A protein surface that mixes greasy side chains with carboxylates poses an awkward chemical problem. A binder gains by covering the nonpolar atoms, but pays for any charge it strips of water and leaves without a partner. The site here, on a Phd/YefM family antitoxin from a Micromonosporaceae type II toxin-antitoxin system, is such a surface: strands bearing valine, alanine and phenylalanine, bordered by acidic residues and a helix.

The target sequence is: MDNTVPIGLRPLVERHGEPVDVEDARARWSALVTAAEAGAITLITRDRYQWAALVPMSEVAEISPDLPTWPVSDARAKLGHLVGEVHNLDTRVQVLTRHRRPVAALIDPGVLVDRPEPADRLPAETLLRDGHRIELVFEPGRPGHVGPDGDVLEEPEDWFYAANAYDNRDNVIAVGVGDTLGEALLRLAAPPPVEPADNPPF

The starting binder is a nanobody of 118 residues: QVQLQESGGGLVQPGGSLRLSCAASGSTSSIYVMGWYRQVPGKERELVATIFSSGKRLFADSARGRFTISRGNAKNTVYLQMNNLKPEDTAVYYCWSLNTSGGDGQTWGQGTQVTVSS

The predicted pose of the binder on its target:
Amino acid sequence: MDNTVPIGLRPLVERHGEPVDVEDARARWSALVTAAEAGAITLITRDRYQWAALVPMSEVAEISPDLPTWPVSDARAKLGHLVGEVHNLDTRVQVLTRHRRPVAALIDPGVLVDRPEPADRLPAETLLRDGHRIELVFEPGRPGHVGPDGDVLEEPEDWFYAANAYDNRDNVIAVGVGDTLGEALLRLAAPPPVEPADNPPF
Amino acid sequence: QVQLQESGGGLVQPGGSLRLSCAASGSTSSIYVMGWYRQVPGKERELVATIFSSGKRLFADSARGRFTISRGNAKNTVYLQMNNLKPEDTAVYYCWSLNTSGGDGQTWGQGTQVTVSS
Repeated sequence: MDNTVPIGLRPLVERHGEPVDVEDARARWSALVTAAEAGAITLITRDRYQWAALVPMSEVAEISPDLPTWPVSDARAKLGHLVGEVHNLDTRVQVLTRHRRPVAALIDPGVLVDRPEPADRLPAETLLRDGHRIELVFEPGRPGHVGPDGDVLEEPEDWFYAANAYDNRDNVIAVGVGDTLGEALLRLAAPPPVEPADNPPF
Repeated sequence: QVQLQESGGGLVQPGGSLRLSCAASGSTSSIYVMGWYRQVPGKERELVATIFSSGKRLFADSARGRFTISRGNAKNTVYLQMNNLKPEDTAVYYCWSLNTSGGDGQTWGQGTQVTVSS
């Protein structure tokens, strides 16, 4: 982790990748805005002292006509200024538009620190809304078993909680486990993609 | 920490069978669930089958009626027996485990390629 990243923002760097400096963001601006429109979050920094997040409109908690708006091309020209306004809390949200349609926003990244990721926010709720079933189970574990001669016949097994998700044909589609039910439910999510390694698996 | 090592992948003709093995090593007493995911090229990983420390087994649609999952005698090895293989079963198969260790509690193997073609 780059030690120049404020401690409060380090979870966002781990989740969304290294921040982009304002000059690099200008050079790639159209691509970054398009990625934000598609759901990506990018951290932007000015000289490592000022910070903003480029986010999809779904991350804007309240949309009102009073919010400042900027055409995407105008925002590129003024990007350093906009990052500063967001960072200094002069304006909490800067809305970016194409043809007067909101497509993305610049916001204070601190707002994101206390939010669950969209992919992680409601794993059980998303699964239930899609028509899936979730089974909550306490797996009680087992004591070990030692035979009459002192031989260990069975090793002990610890208890745990499980959350099992099934499709409408009772096929399992996800499993989460933990020492608490909440932890099991939080872990009930599709695994992250793993990029192909330089070393093929076989 | 837990390490997982898969073996048993390869090329097989349609209708054939293959047995995948996964050996866990390290801090294995904290493993609650072991199993397999697979990744078809161009798609996300999908769950195939799991086996709980209690012996409870859960199967995804892709495994239904054709695959079985079992544990070896030492309980640190898990097997996926795949029968009546079809070309759509071609994928990289990853061994996977859930435990109480830090992070998200998951451990992954490096994967083994299964190719079903004539």

Every structure and every effect on binding described here is computed, not measured. Numbering runs sequentially along each chain and follows no antibody scheme.

At the start, the binder's Y32, F52 and L98 cover a patch that includes target F160, V175 and V177, while its L47 and L58 lie against target V172. Each trial edits the best binder so far, called the template.

The first trial is N99→K in CDR3, where the asparagine only grazes target R187. With this edit, the complex is predicted to form less readily. The variant has no reliable modelled pose, so the cause is unclear, though a lysine near an arginine could bring repulsion.

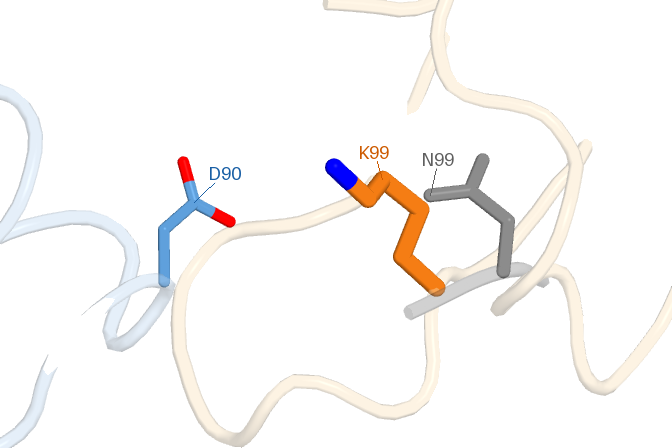
N99→K is shown with target D90, with the old side chain in gray, the new one in orange and the target residue in blue. Dashes in these pictures mark polar contacts in a single prediction; the text goes by what most predictions agree on, which may be fewer bonds.

Further along CDR3 comes D104→E, at an aspartate joined to target R187 by a backbone hydrogen bond. Relative to the template, this variant is expected to bind far worse. Its position on the target is uncertain. Since the charge is unchanged, the extra methylene may be hard for this loop to accommodate.

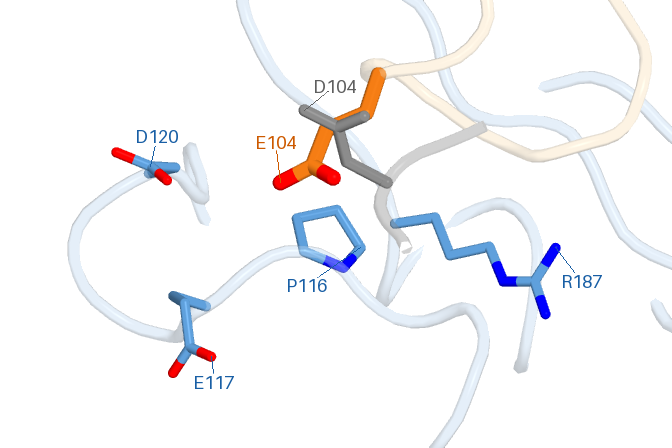
D104→E is shown with target P116, E117, D120 and R187.

Next door, G103→A adds a methyl group to a glycine that brushes target R187. Against the template, it loses on computed binding by a wide margin. No trustworthy pose emerges, but glycine allows backbone angles that alanine resists, and the loop may need them.

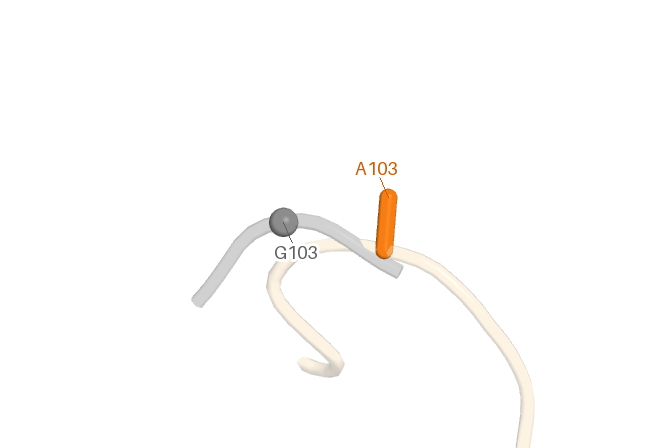
G103→A is laid onto the template's pose, with no target residue near enough to draw.

In CDR2, S54→R replaces a serine that hydrogen-bonds to target E139. Judged against the template, the edit confers greatly diminished predicted binding. The new contacts cannot be assigned. Arginine beside glutamate looks attractive on paper, but there may be too little room for so long a side chain.

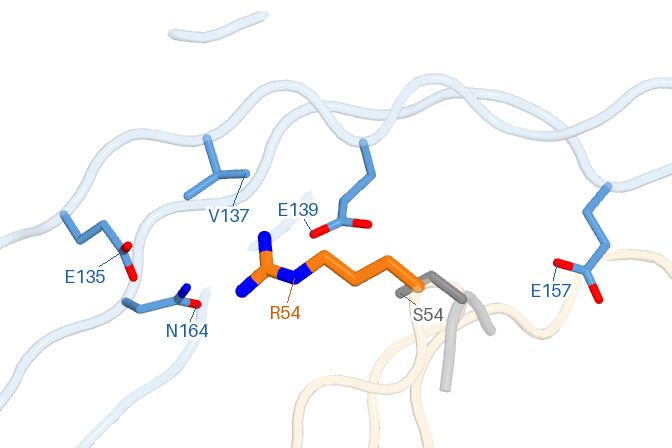
S54→R is laid onto the template's pose near target E135, V137, E139, E157 and N164.

F59→Y adds a hydroxyl to a CDR2 residue whose backbone hydrogen-bonds to the backbone of target V172. If the binder takes this edit, the complex is expected to form less readily. There is no dependable pose to explain why, although a changed side chain could disturb the main chain that makes the bond.

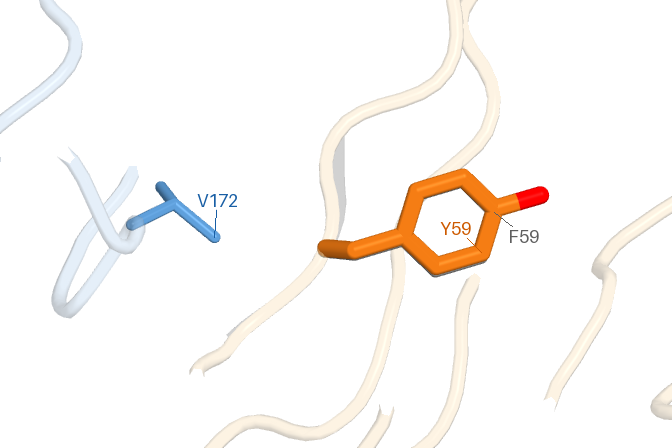
F59→Y is shown beside target V172.

Also in CDR2, T50→V changes a threonine in marginal contact with target V175. Relative to the template, the variant is predicted to bind better. V50 now packs against that valine, while binder Y37 loses its contact with target P191. Trading a hydroxyl for a methyl keeps the branched shape and plausibly suits a nonpolar neighbour. The edit is carried forward.

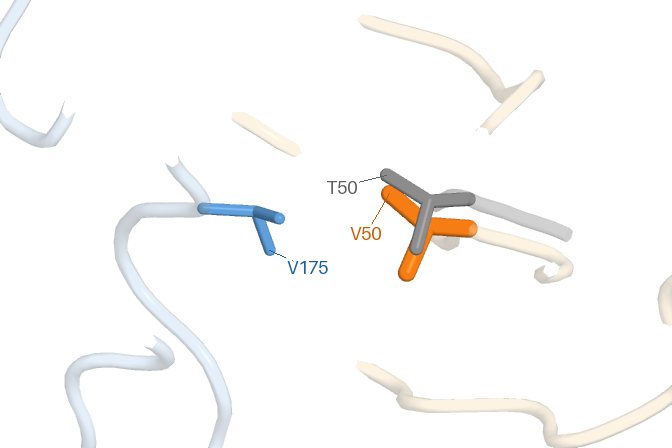
T50→V is shown beside target V175.

In CDR1, Y32→A removes a ring that rests on target F160 and V177. Against the template, this wins on modelled binding. Alanine still reaches both residues, and binder T100 now settles against F160 too. A methyl seems to be enough here, and removing the ring may let CDR3 come closer. A32 joins V50 in the template.

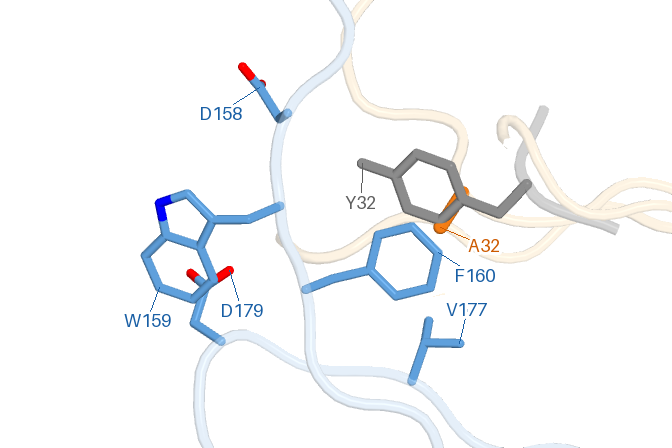
Y32→A is shown with target D158, W159, F160, V177 and D179.

F52→R puts a charge in place of the CDR2 ring that lies on target E139, F160 and A162. Judged against the template, it confers diminished binding in the prediction. Arginine forms a salt bridge with E139 and still meets F160, but the A162 contact goes, as does the bridge from binder K56 to target E135. The new ion pair apparently fails to repay those losses.

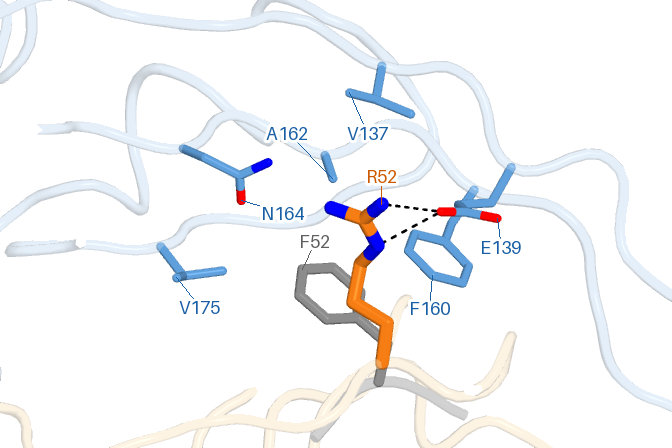
F52→R is shown among target V137, E139, F160, A162, N164 and V175.

The next trial combines F52→N, K56→R and F59→L. In the template, F52 covers target E139, F160 and A162, K56 pairs with target E135, and F59 bonds to the backbone of target V172. With these edits, the complex is predicted to form far less readily. No credible pose results, and the blame cannot be divided, though losing the ring at 52 is a reasonable suspect given the previous trial.

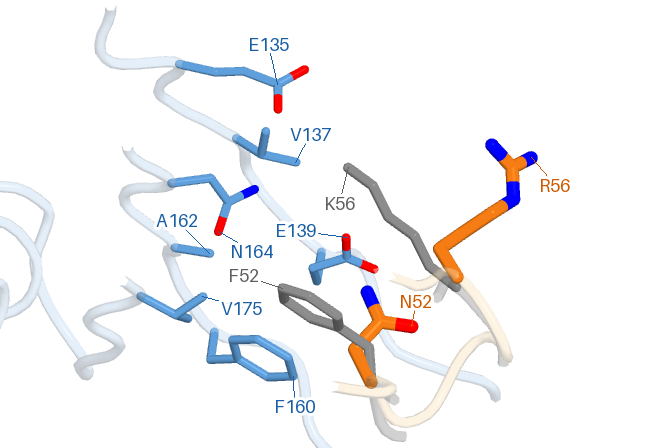
F52→N and K56→R are laid onto the template's pose near target E135, E139, F160 and A162.

S53→T enlarges a CDR2 serine that skims target E157 and F160. Relative to the template, it is expected to bind about the same. Threonine packs against E157, but a methyl beside an acidic side chain may offer little. The template keeps its serine.

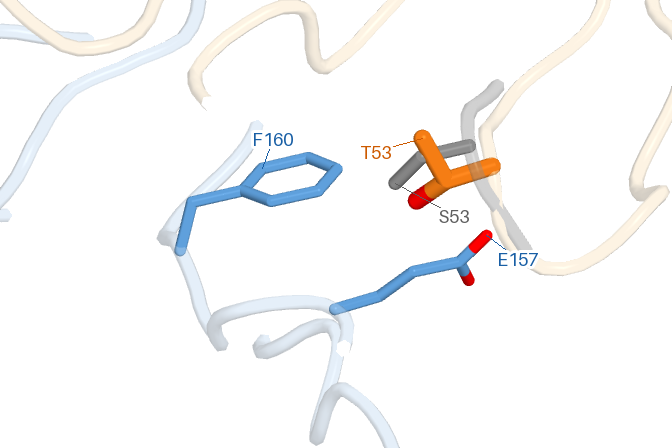
S53→T is shown with target E157 and F160.

V33→P alters a CDR1 valine that lightly touches target V175 and V177. Against the template, it loses on predicted binding. Yet proline packs on target F160 and V177, binder D61 gains a salt bridge to target R169, binder T100 meets target G178, and binder S101 gains a backbone hydrogen bond with target R187. These contacts do not explain the loss. Proline may strain the binder's own backbone.

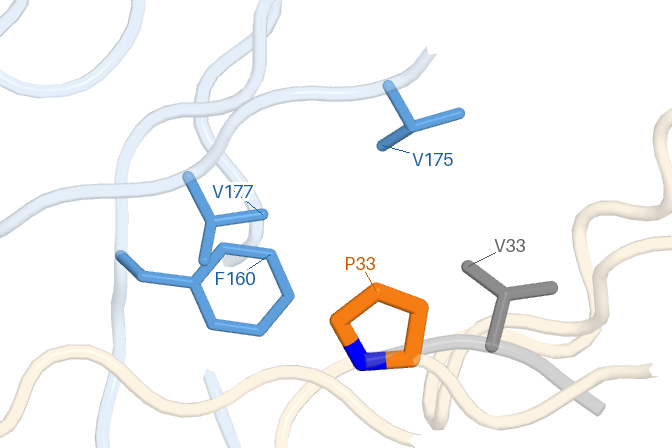
V33→P is shown with target F160, V175 and V177.

In CDR3, L98→M, N99→K and T100→I arrive together. Beforehand, L98 lies along target V175, G176 and V177, N99 has a backbone hydrogen bond with target R187, and T100 touches target F160. Judged against the template, the set confers improved predicted binding, and all three edits are carried forward.

M98 spans target G176, V177 and R187, and K99 keeps the backbone bond. I100 packs against target D158, F160 and D179, pairs backbone to backbone with D179, and makes a backbone hydrogen bond with R187. Elsewhere, binder V33, R45 and F52 gain contacts with target V177, P192 and V175 respectively, while binder F52 and S54 loosen their hold on target E139.

A larger nonpolar residue at 100 may seat the loop more snugly, but no edit can be credited alone. N99→K was unfavorable by itself on the starting binder, so either its surroundings matter or its companions outweigh it.

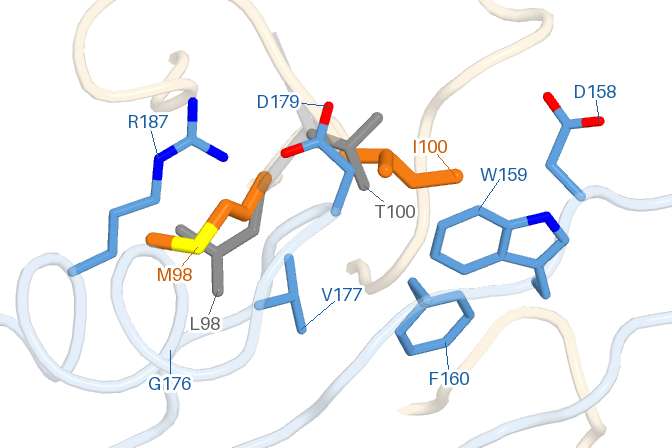
T100→I and L98→M are shown with target D158, F160, G176, V177, D179 and R187.

G102→E adds an acid to CDR3, where glycine makes a backbone hydrogen bond with target R187. If the binder takes this edit, the complex is expected to form about as readily. Glutamate only brushes R187 and forms no salt bridge, so any attraction may simply offset the lost bond. The template is unchanged.

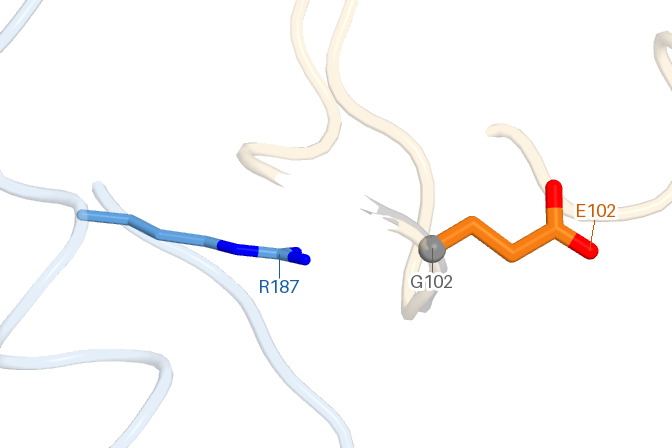
G102→E is shown beside target R187.

S101→F replaces a CDR3 serine at the fringe of target D179 and R187. Relative to the template, it is predicted to bind much the same. The ring makes equally faint contact, and binder G102 loses its backbone bond with R187. This side chain may point mostly into solvent, and the edit is not kept.

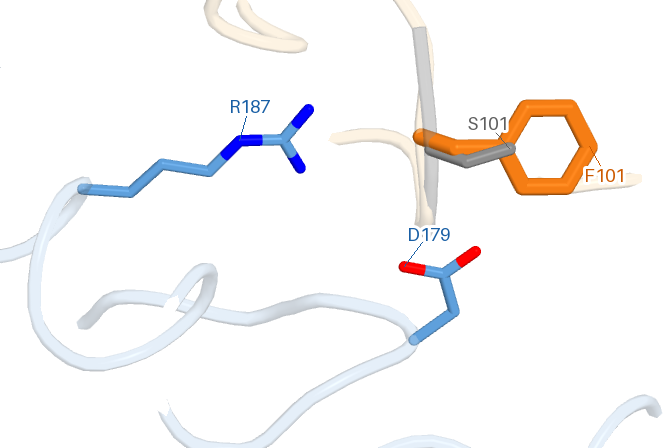
S101→F is shown with target D179 and R187.

D104→S shortens an aspartate that, in the present template, only grazes target R187. Against the template, it roughly ties on computed binding. Serine makes a backbone hydrogen bond with R187, and the pose shifts: binder Y37, R45 and W108 meet target P191, while R45 leaves target P192. The negative charge seems dispensable, but with no clear gain, D104 stays.

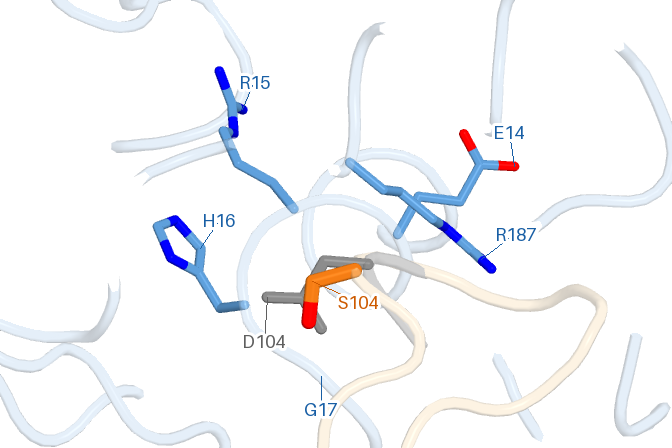
D104→S is shown with target E14, R15, H16, G17 and R187, with the old binder laid onto the new pose.

S54→P changes a CDR2 serine now only loosely in touch with target E139 and E157. Judged against the template, it confers sharply diminished predicted binding. The variant cannot be placed reliably. Proline removes a backbone NH and restricts the chain, which may distort the turn beside binder F52.

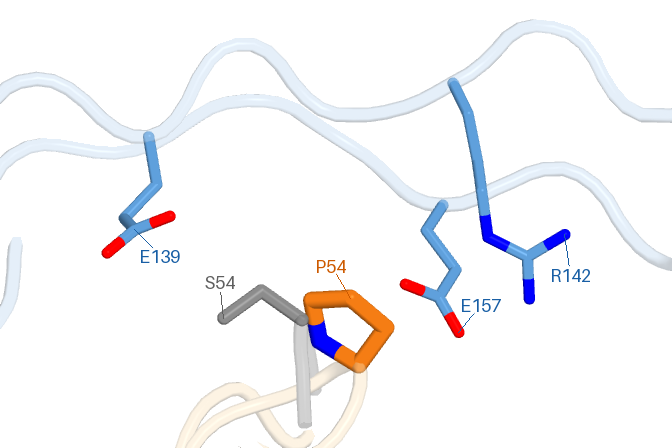
S54→P is laid onto the template's pose near target E139, R142 and E157.

Another trial combines L58→D, F59→I and S101→Y. L58 sits against target N164, Y166 and V172, F59 pairs with the backbone of V172, and S101 skims target D179 and R187. With these edits, the complex is predicted to form much less readily. No convincing pose is available, and the effects cannot be separated. Burying a carboxylate in the leucine's place is a plausible cost, whereas position 101 has already tolerated a ring.

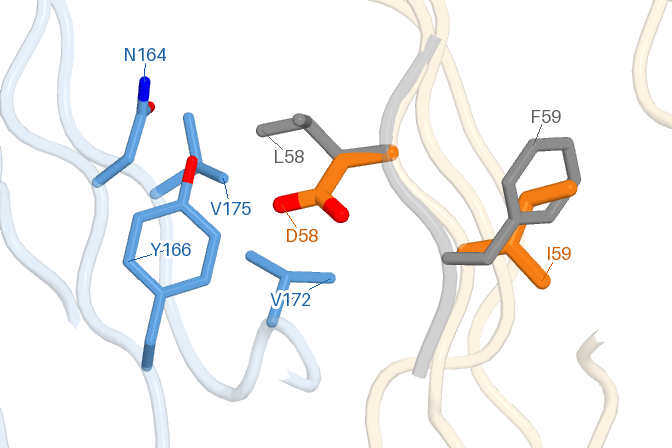
L58→D and F59→I are laid onto the template's pose near target N164, Y166, V172 and V175.

The best design carries Y32→A, T50→V, L98→M, N99→K and T100→I. It is predicted to bind far better than the start, with moderate confidence in its modelled interface.

Its sequence is: QVQLQESGGGLVQPGGSLRLSCAASGSTSSIAVMGWYRQVPGKERELVAVIFSSGKRLFADSARGRFTISRGNAKNTVYLQMNNLKPEDTAVYYCWSMKISGGDGQTWGQGTQVTVSS

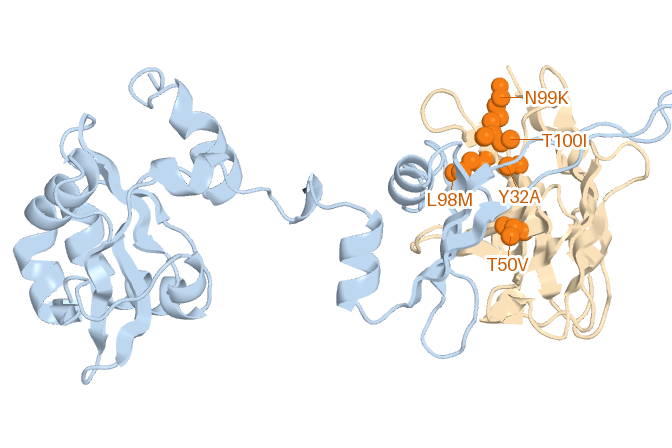
The final complex has the target in pale blue, the binder in pale orange and the side chains that differ from the start as orange spheres.

For this target, the predictions favor well-fitted nonpolar cover over F160, V175 and V177. On the binder, that means a small residue at 32, valine at 50, phenylalanine at 52, and methionine and isoleucine at 98 and 100, tested only as a set with K99. The favored design also keeps L47, L58 and F59 around target V172, and holds target R187 through CDR3 backbone hydrogen bonds. At the polar rim, binder K56 and K75 pair with target E135 and E157, while binder D61 and R64 bond to target N171.

The edits tried alone at binder positions 53, 101 and 102 make little predicted difference. The predictions disfavor proline at 33 or 54, arginine at 52 or 54 despite the nearby acids, tyrosine at 59, and extra bulk at 103 or 104.